Swapping side chains on a minibinder for a bacterial phosphatase

The starting design is an 82-residue helical minibinder set against 3-deoxy-D-manno-octulosonate 8-phosphate phosphatase from Flavobacteriales.

Target: MNTEYKKKLTKIKAFVLDVDGVLTNGGLILYPDGKFLRQMNAKDGYAIKLAIHHGYKIAIITGGKEENIKTRLKKLGVHEVFLRVHNKLPILKDFIKTYGLSSEQIAYMGDDIPDLEALQHVGFSCCPHDASYDVKKTSDYISRKKGGEGCVRDIIEQTLRVNNQWDLNGKVKY

Starting binder: MDLEDKNFEEIAALKPEAWAEVQRLARERGREDINGYLRFGYRRGVVNGISPEEAAARLRRVIENDDDDALQSEEFYRPPAV

Structure prediction before any mutation:
Amino acid sequence: MNTEYKKKLTKIKAFVLDVDGVLTNGGLILYPDGKFLRQMNAKDGYAIKLAIHHGYKIAIITGGKEENIKTRLKKLGVHEVFLRVHNKLPILKDFIKTYGLSSEQIAYMGDDIPDLEALQHVGFSCCPHDASYDVKKTSDYISRKKGGEGCVRDIIEQTLRVNNQWDLNGKVKY
Amino acid sequence: MDLEDKNFEEIAALKPEAWAEVQRLARERGREDINGYLRFGYRRGVVNGISPEEAAARLRRVIENDDDDALQSEEFYRPPAV
Repeated sequence: MNTEYKKKLTKIKAFVLDVDGVLTNGGLILYPDGKFLRQMNAKDGYAIKLAIHHGYKIAIITGGKEENIKTRLKKLGVHEVFLRVHNKLPILKDFIKTYGLSSEQIAYMGDDIPDLEALQHVGFSCCPHDASYDVKKTSDYISRKKGGEGCVRDIIEQTLRVNNQWDLNGKVKY
Repeated sequence: MDLEDKNFEEIAALKPEAWAEVQRLARERGREDINGYLRFGYRRGVVNGISPEEAAARLRRVIENDDDDALQSEEFYRPPAV
């Protein structure tokens, strides 16, 4: 694997993440009222908490509508959680400008067609191992981890390690 | 220095009372759940050339009417015709 993508990690100051197929495996459990239950990975939660501890900004952009998504992620300290998003690119652009960032400073992880424009906009585009073919083709980095199986932790851990911020003392709670 | 280069805090500082009224109404109506959309929408409207007062007024109408989807429309952020 070439190391060109690792040079991009040194510039990253923010992570923008999809939920379904990224923080989850893409599975949805249907309830009679039309709501969905999702399963998230605790290893991702640890990495998210540690990144925030080191000053990284984190936003979640999802078409999902369930408030428990926001409840969990806000408890981890995530800066922005956007539910019911119709088009991800305008929200991503607003996040970048609102936080005084540039596209080069954004790592975006998405897994499917709704993520394509956002992936093409950022300085570091990445996806889980089981992302769609079109997403893999446009991504700078394809994680060896599948959605919901630690792909978010994979990119956060690498970023923090490159920037000498991956603490081994276990101080964050998640 | 263009408005486009200013972050939300800098944009809100242009007319603090306008933004404060949006926050007050969101709190009063129990709509702090969309605060992220309100901040992004306010900044985007002002950057697009909508006055702080009009941008705030549009956001207050969203809160009053529960019209959250308007915040994702490009039309919502167009300046008024002169």

The binder's third helix lies across the target's Glu80 and Phe82, on a strand, and a neighboring target helix that includes Ile91 to Tyr99. Its fifth helix meets the target loop from Arg84 to His86, and its first helix rests against target Thr98.

Every structure and every effect on binding here is computed from a predicted interface, not measured. Each variant is compared with the reference, the best design so far. Swapped residues belong to the binder, and their partners to the target.

1. Is Glu4 to Tyr with Asp69 to Thr likely to gain or lose affinity? Glu4, in a loop, grazes Lys97, while Asp69, in the fifth helix, forms a salt bridge with Arg84. The variant is likely to lose affinity, and it has no reliable pose. Removing the charge that pairs with Arg84 could explain this, but either swap may be responsible.

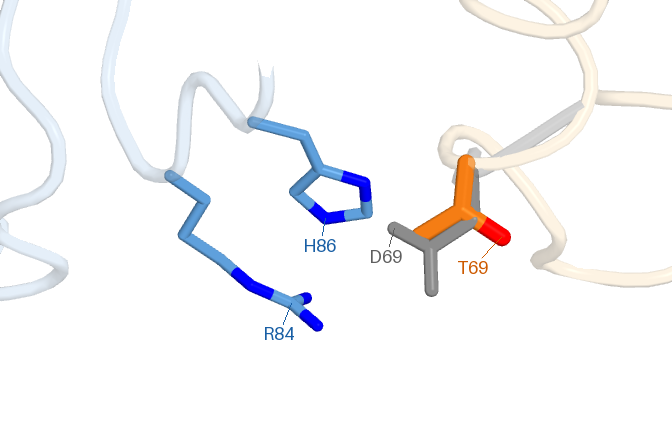
Asp69 to Thr near Arg84 and His86, overlaid on the reference pose, with the old side chain gray, the new one orange and target residues blue. Throughout, dashed lines are the polar contacts of just the one model drawn; the discussion ignores those that don't recur across predictions.

2. Would Gln72 to Ala make the binder better? From the fifth helix, Gln72 hydrogen-bonds to the backbone of Arg84 and His86 and lies against Val85 and His86. Probably not; the prediction is worse, and the placement becomes uncertain. Alanine's methyl group cannot make those bonds, which likely help anchor the helix.

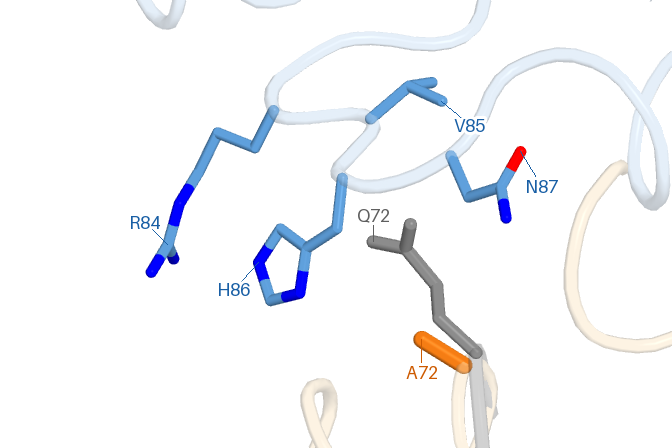
Gln72 to Ala beside target Arg84 to Asn87, overlaid on the reference pose.

3. Is Gln72 to Leu, at that same hydrogen-bonding position, expected to keep, gain or lose binding? It is likely to lose binding, again without a dependable pose. Leucine restores much of the bulk but has no amide, suggesting that this loop needs a polar partner.

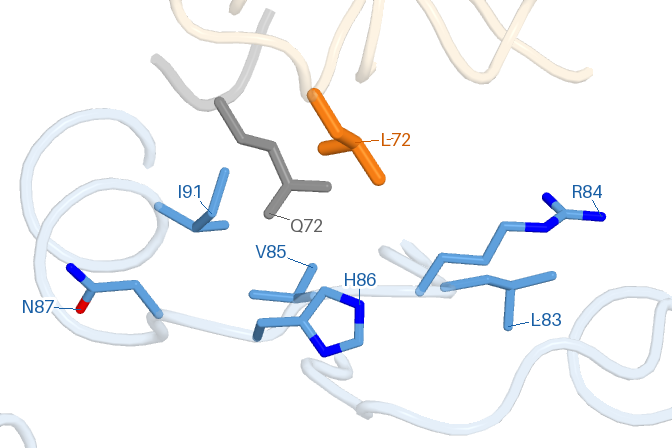
Gln72 to Leu beside target Leu83 to Asn87 and Ile91.

4. Does Asn7 to Asp with Tyr37 to Ile impair binding? Asn7, in a loop, brushes Lys97, Thr98 and Gly100. Tyr37, in the third helix, presses against Phe82 and Ile91 and hydrogen-bonds to the Leu83 backbone. Yes, predicted binding suffers, and no clear pose emerges. Isoleucine may cover this patch less well than a ring, though the new aspartate could also be responsible.

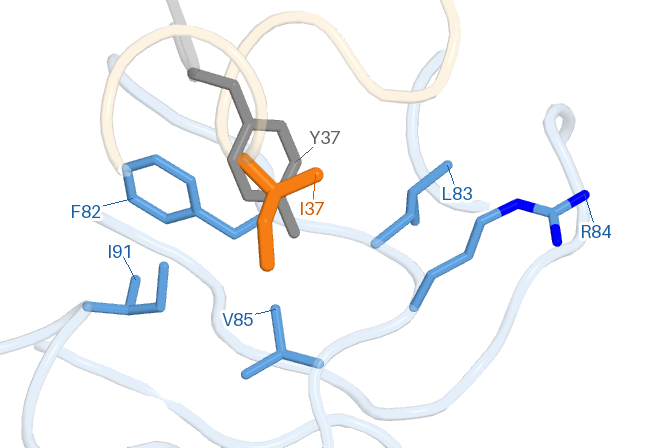
Tyr37 to Ile near Phe82, Leu83 and Ile91.

5. Does Asn7 to Ser alone gain or lose affinity, given Asn7's light touch around Thr98? It is predicted to lose affinity, and the model cannot place it firmly. Such faint contacts do not explain the result.

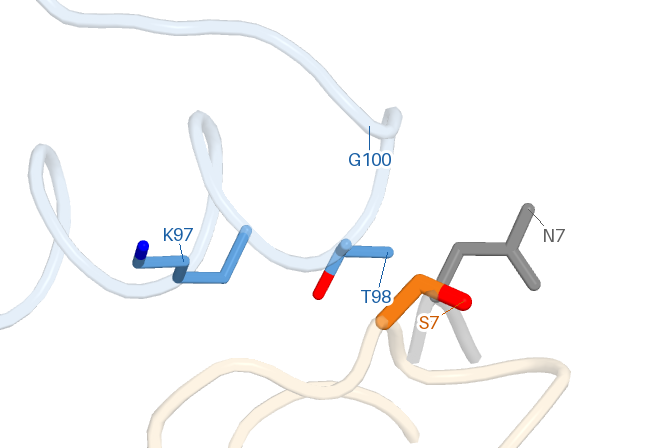
Asn7 to Ser near Lys97, Thr98 and Gly100.

6. In the model, does Tyr37 to Phe tighten or loosen the complex? The swap removes only the hydroxyl from the ring that meets Phe82, Leu83 and Ile91. It tightens the modelled complex, and this variant becomes the reference. Phe37 keeps the packing on Phe82 and Ile91 and gives up the bond to Leu83. That bond may not have repaid the cost of taking a hydroxyl out of water.

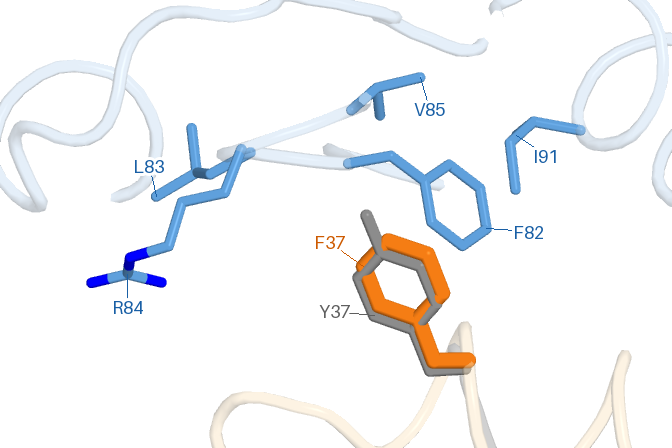
Tyr37 to Phe near Phe82, Leu83 and Ile91.

7. Is Val47 to Ala likely to gain or lose affinity? Val47 sits in the third helix and has no lasting contact with the target. A large gain is predicted, and the swap joins Phe37 in the reference. Ala47 makes no steady contact either, but binder Asp5 picks up a salt bridge with Lys97. The effect seems indirect: alanine suits helices better than valine and may let the binder settle differently.

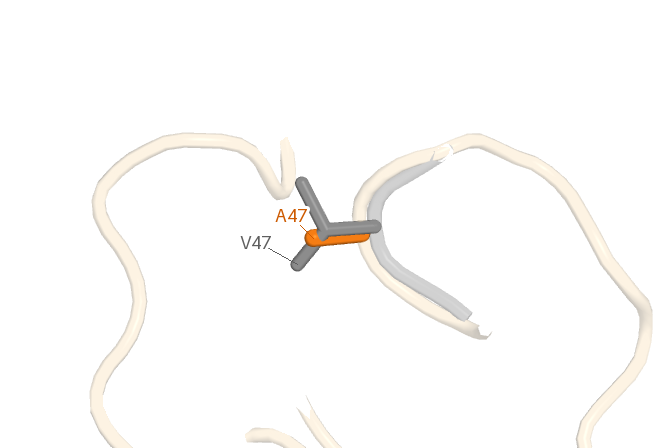
Val47 to Ala, with no target residue close enough to draw.

8. Would Arg44 to Gln make the binder better? Arg44 reaches from the third helix to form a salt bridge with Asp94. Probably not; the prediction is far worse, with no trustworthy pose. Neutral glutamine cannot pair charges with the aspartate, which likely accounts for the drop.

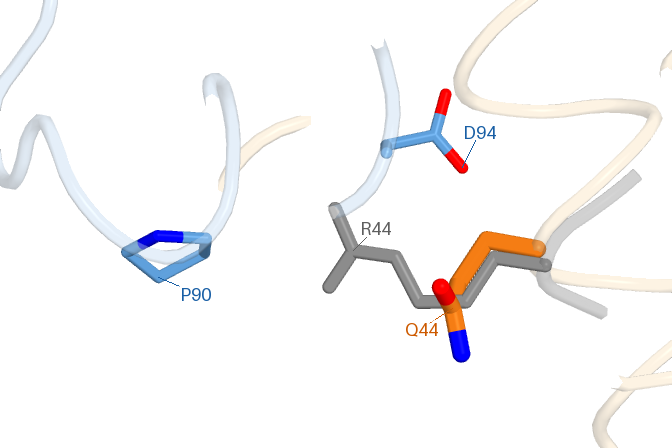
Arg44 to Gln near Pro90 and Asp94.

9. Is Asn7 to Tyr with Arg43 to Trp expected to keep, gain or lose binding? Asn7 skims the target around Thr98, and Arg43, in the third helix, lies against Lys97 and Thr98. A large loss is likely, and the pose is unresolved. Two bulky rings may crowd this end of the target helix, but their effects cannot be separated.

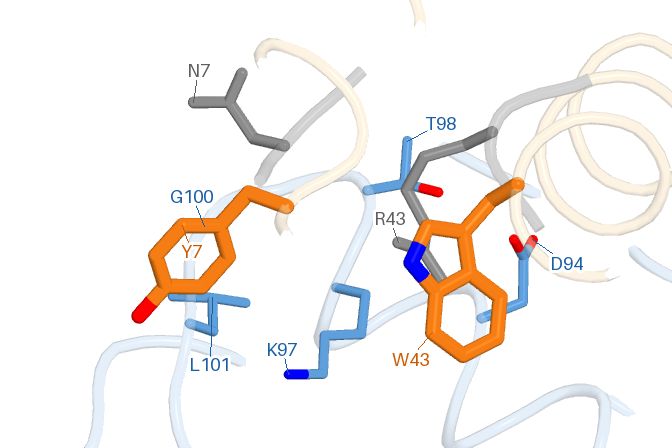
Asn7 to Tyr and Arg43 to Trp near Asp94, Lys97, Thr98 and Gly100.

10. Does Arg44 to Lys, at the position paired with Asp94, impair binding? Yes, predicted binding is weaker, although Lys44 keeps the salt bridge. The loss is smaller than with glutamine, so charge seems to do much of the work. Arginine's longer reach and forked hydrogen-bonding tip may supply the rest.

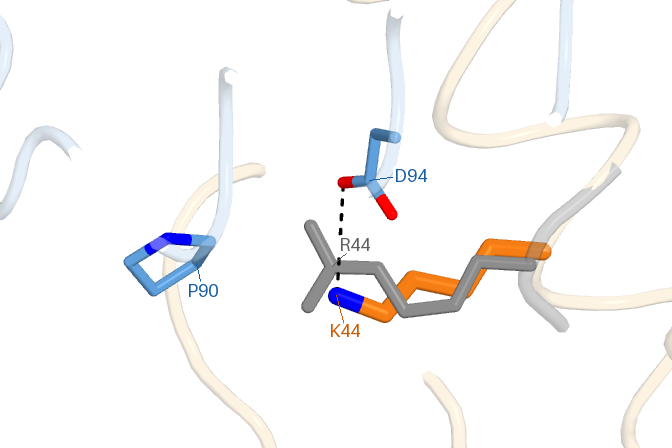
Arg44 to Lys near Pro90 and Asp94.

11. Does Asp33 to Glu with Phe40 to Tyr gain or lose affinity? Asp33, in a loop, has a backbone hydrogen bond with Lys70 and sits near the similarly charged Glu67. Phe40, in the third helix, nestles among Glu80, Phe82, Asp94, Phe95, Thr98 and Tyr99. Predicted affinity falls sharply, and no convincing pose remains. The added hydroxyl may not fit, or the longer acid may come too near Glu67.

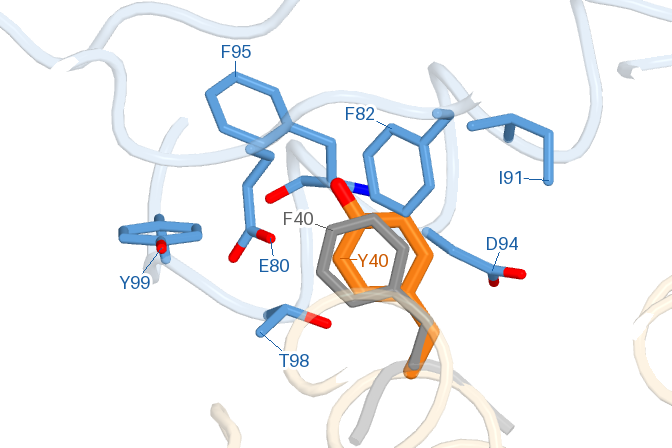
Phe40 to Tyr among Glu80, Phe82, Asp94, Phe95, Thr98 and Tyr99.

12. In the model, does Gly36 to Gln tighten or loosen the complex? Gly36, in the third helix, only just meets Glu80 and Phe82. The modelled complex loosens greatly, even though Gln36 hydrogen-bonds to the Val81 backbone and leans on Phe82. Glycine probably lets the helix lie close to the strand, an advantage these new contacts cannot replace.

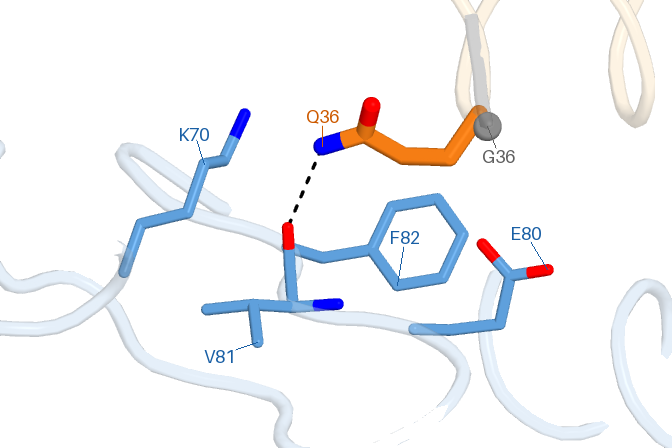
Gly36 to Gln near Glu80, Val81 and Phe82.

13. Is Gly36 to Arg, in the same spot beside Glu80 and Phe82, likely to gain or lose affinity? It is likely to lose a great deal, and its position on the target is uncertain. Arginine could in principle pair with Glu80, but both swaps here suggest there is no room for a long side chain.

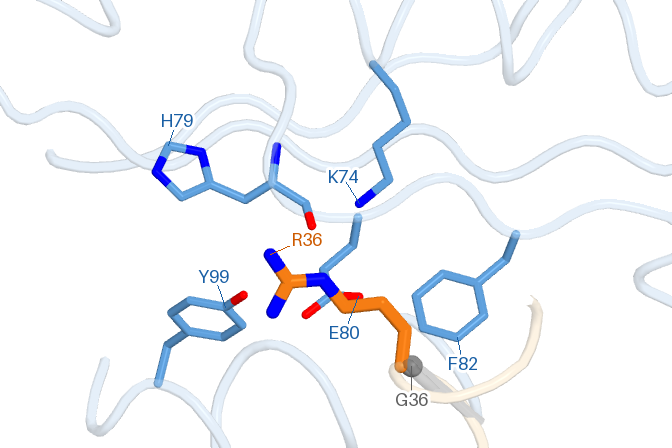
Gly36 to Arg near Lys74, Glu80 and Phe82, overlaid on the reference pose.

14. Would Asn35 to Tyr with Phe40 to Ile make the binder better? Both lie in the third helix, where Asn35 has no steady partner and Phe40 fills the space between Phe82 and the target helix. Probably, yes; predicted binding improves, and both swaps enter the reference. Tyr35 finds no steady partner either. Ile40 touches Phe82, Asp94, Thr98 and now Ile91, letting go of Glu80, Phe95 and Tyr99. Elsewhere, binder Glu4 gains a salt bridge with Lys97, and binder Arg39 settles against Thr98. A smaller residue at 40 may seat the helix better, but neither swap can be credited alone.

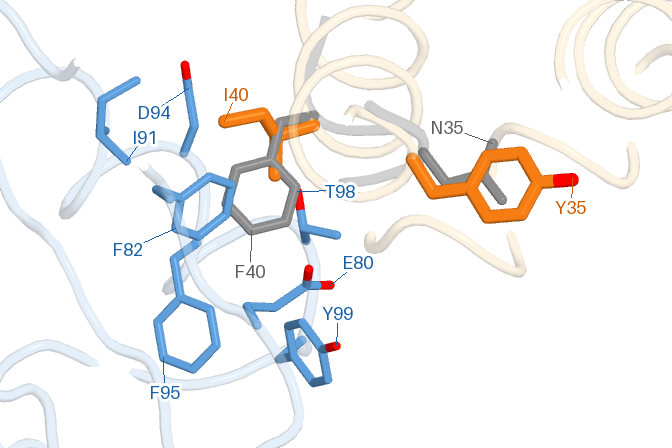
Asn35 to Tyr and Phe40 to Ile, shown with Phe82, Ile91, Asp94 and Thr98.

15. Is Phe8 to Leu expected to keep, gain or lose binding? Phe8, in the first helix, rests on Thr98, and their backbones share a hydrogen bond. It is likely to lose binding. Leu8 keeps both interactions, but binder Arg39 leaves Thr98 and comes near the target's positively charged Lys74. The ring may help hold that arginine in place.

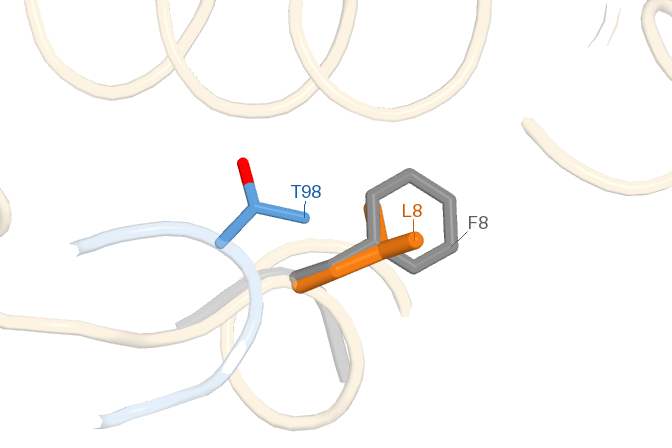
Phe8 to Leu beside Thr98.

16. Does Ile40 to Phe with Gln72 to Ala impair binding? Ile40 contacts Phe82, Ile91, Asp94 and Thr98, while Gln72 holds the loop from Arg84 to His86. Yes, predicted binding is badly impaired. Phe40 recovers its earlier contacts, but Ala72 makes no steady ones. Binder Glu4 loses Lys97 and Arg39 loses Thr98, although Asp33 escapes its like-charge neighbor Glu67. Gln72 to Ala was already unfavorable alone, so the loss cannot be pinned on Phe40.

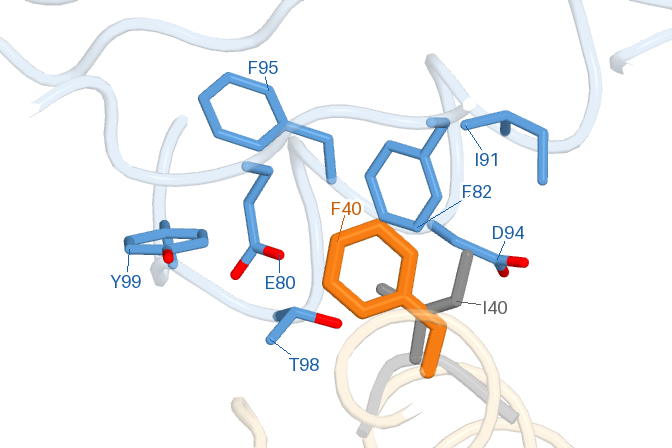
Ile40 to Phe among Glu80, Phe82, Ile91, Asp94, Phe95, Thr98 and Tyr99.

17. Does Arg44 to Asn gain or lose affinity? Arg44 now lies against Asp94 as well as forming its salt bridge. The variant is predicted to lose heavily and has no settled pose. Short and neutral, asparagine fits the inference that this position needs both charge and reach.

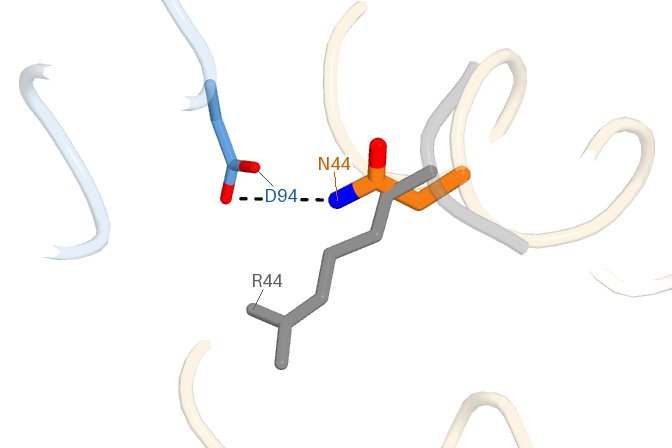
Arg44 to Asn beside Asp94.

18. In the model, does Glu4 to Asp with Asn7 to Glu tighten or loosen the complex? Glu4 pairs with Lys97, and Asn7 lightly meets the stretch from Lys97 to Gly100. The modelled complex loosens greatly, leaving the pose in doubt. Aspartate may fall short of Lys97, or the added charge at 7 may be unwelcome.

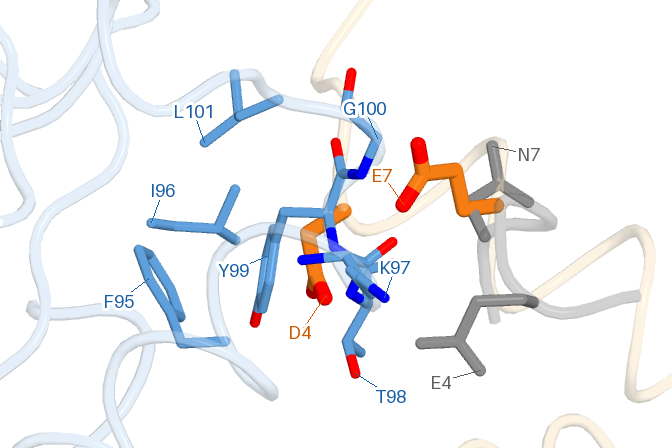
Glu4 to Asp and Asn7 to Glu near target Phe95 to Leu101, overlaid on the reference pose.

The best design overall is variant 14, which carries Asn35 to Tyr, Tyr37 to Phe, Phe40 to Ile and Val47 to Ala. Its interface is modelled with confidence, and it is predicted to bind far better than the start.

Final binder: MDLEDKNFEEIAALKPEAWAEVQRLARERGREDIYGFLRIGYRRGVANGISPEEAAARLRRVIENDDDDALQSEEFYRPPAV

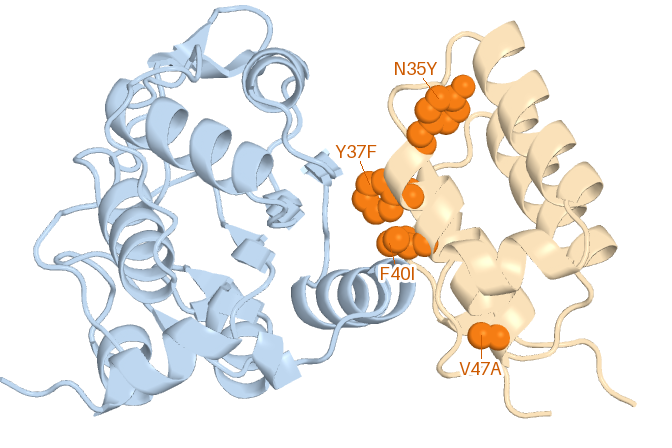
The final complex, with the target pale blue, the binder pale orange and the changed side chains as orange spheres.

For this target, the predictions favor a nonpolar center on the binder's third helix. Phe37 and Ile40 cover target Phe82 and Ile91, and Gly36 seems to allow a close approach. Away from steady contact, Ala47 beats valine, while Tyr35 and Ile40 are supported only as a pair.

Around that center, they favor arginine at 44 for target Asp94, glutamine at 72 for the backbone of Arg84 and His86, and phenylalanine at 8 against Thr98. Binder Glu4 pairs with Lys97, Arg39 pairs with Glu80, and Arg43 lies along Lys97 and Thr98, though none of these is tested alone.

The predictions argue against long side chains at 36, neutral residues at 44 and nonpolar ones at 72. They also counsel leaving Asn7 alone, since every variant that changes it is predicted to bind less well.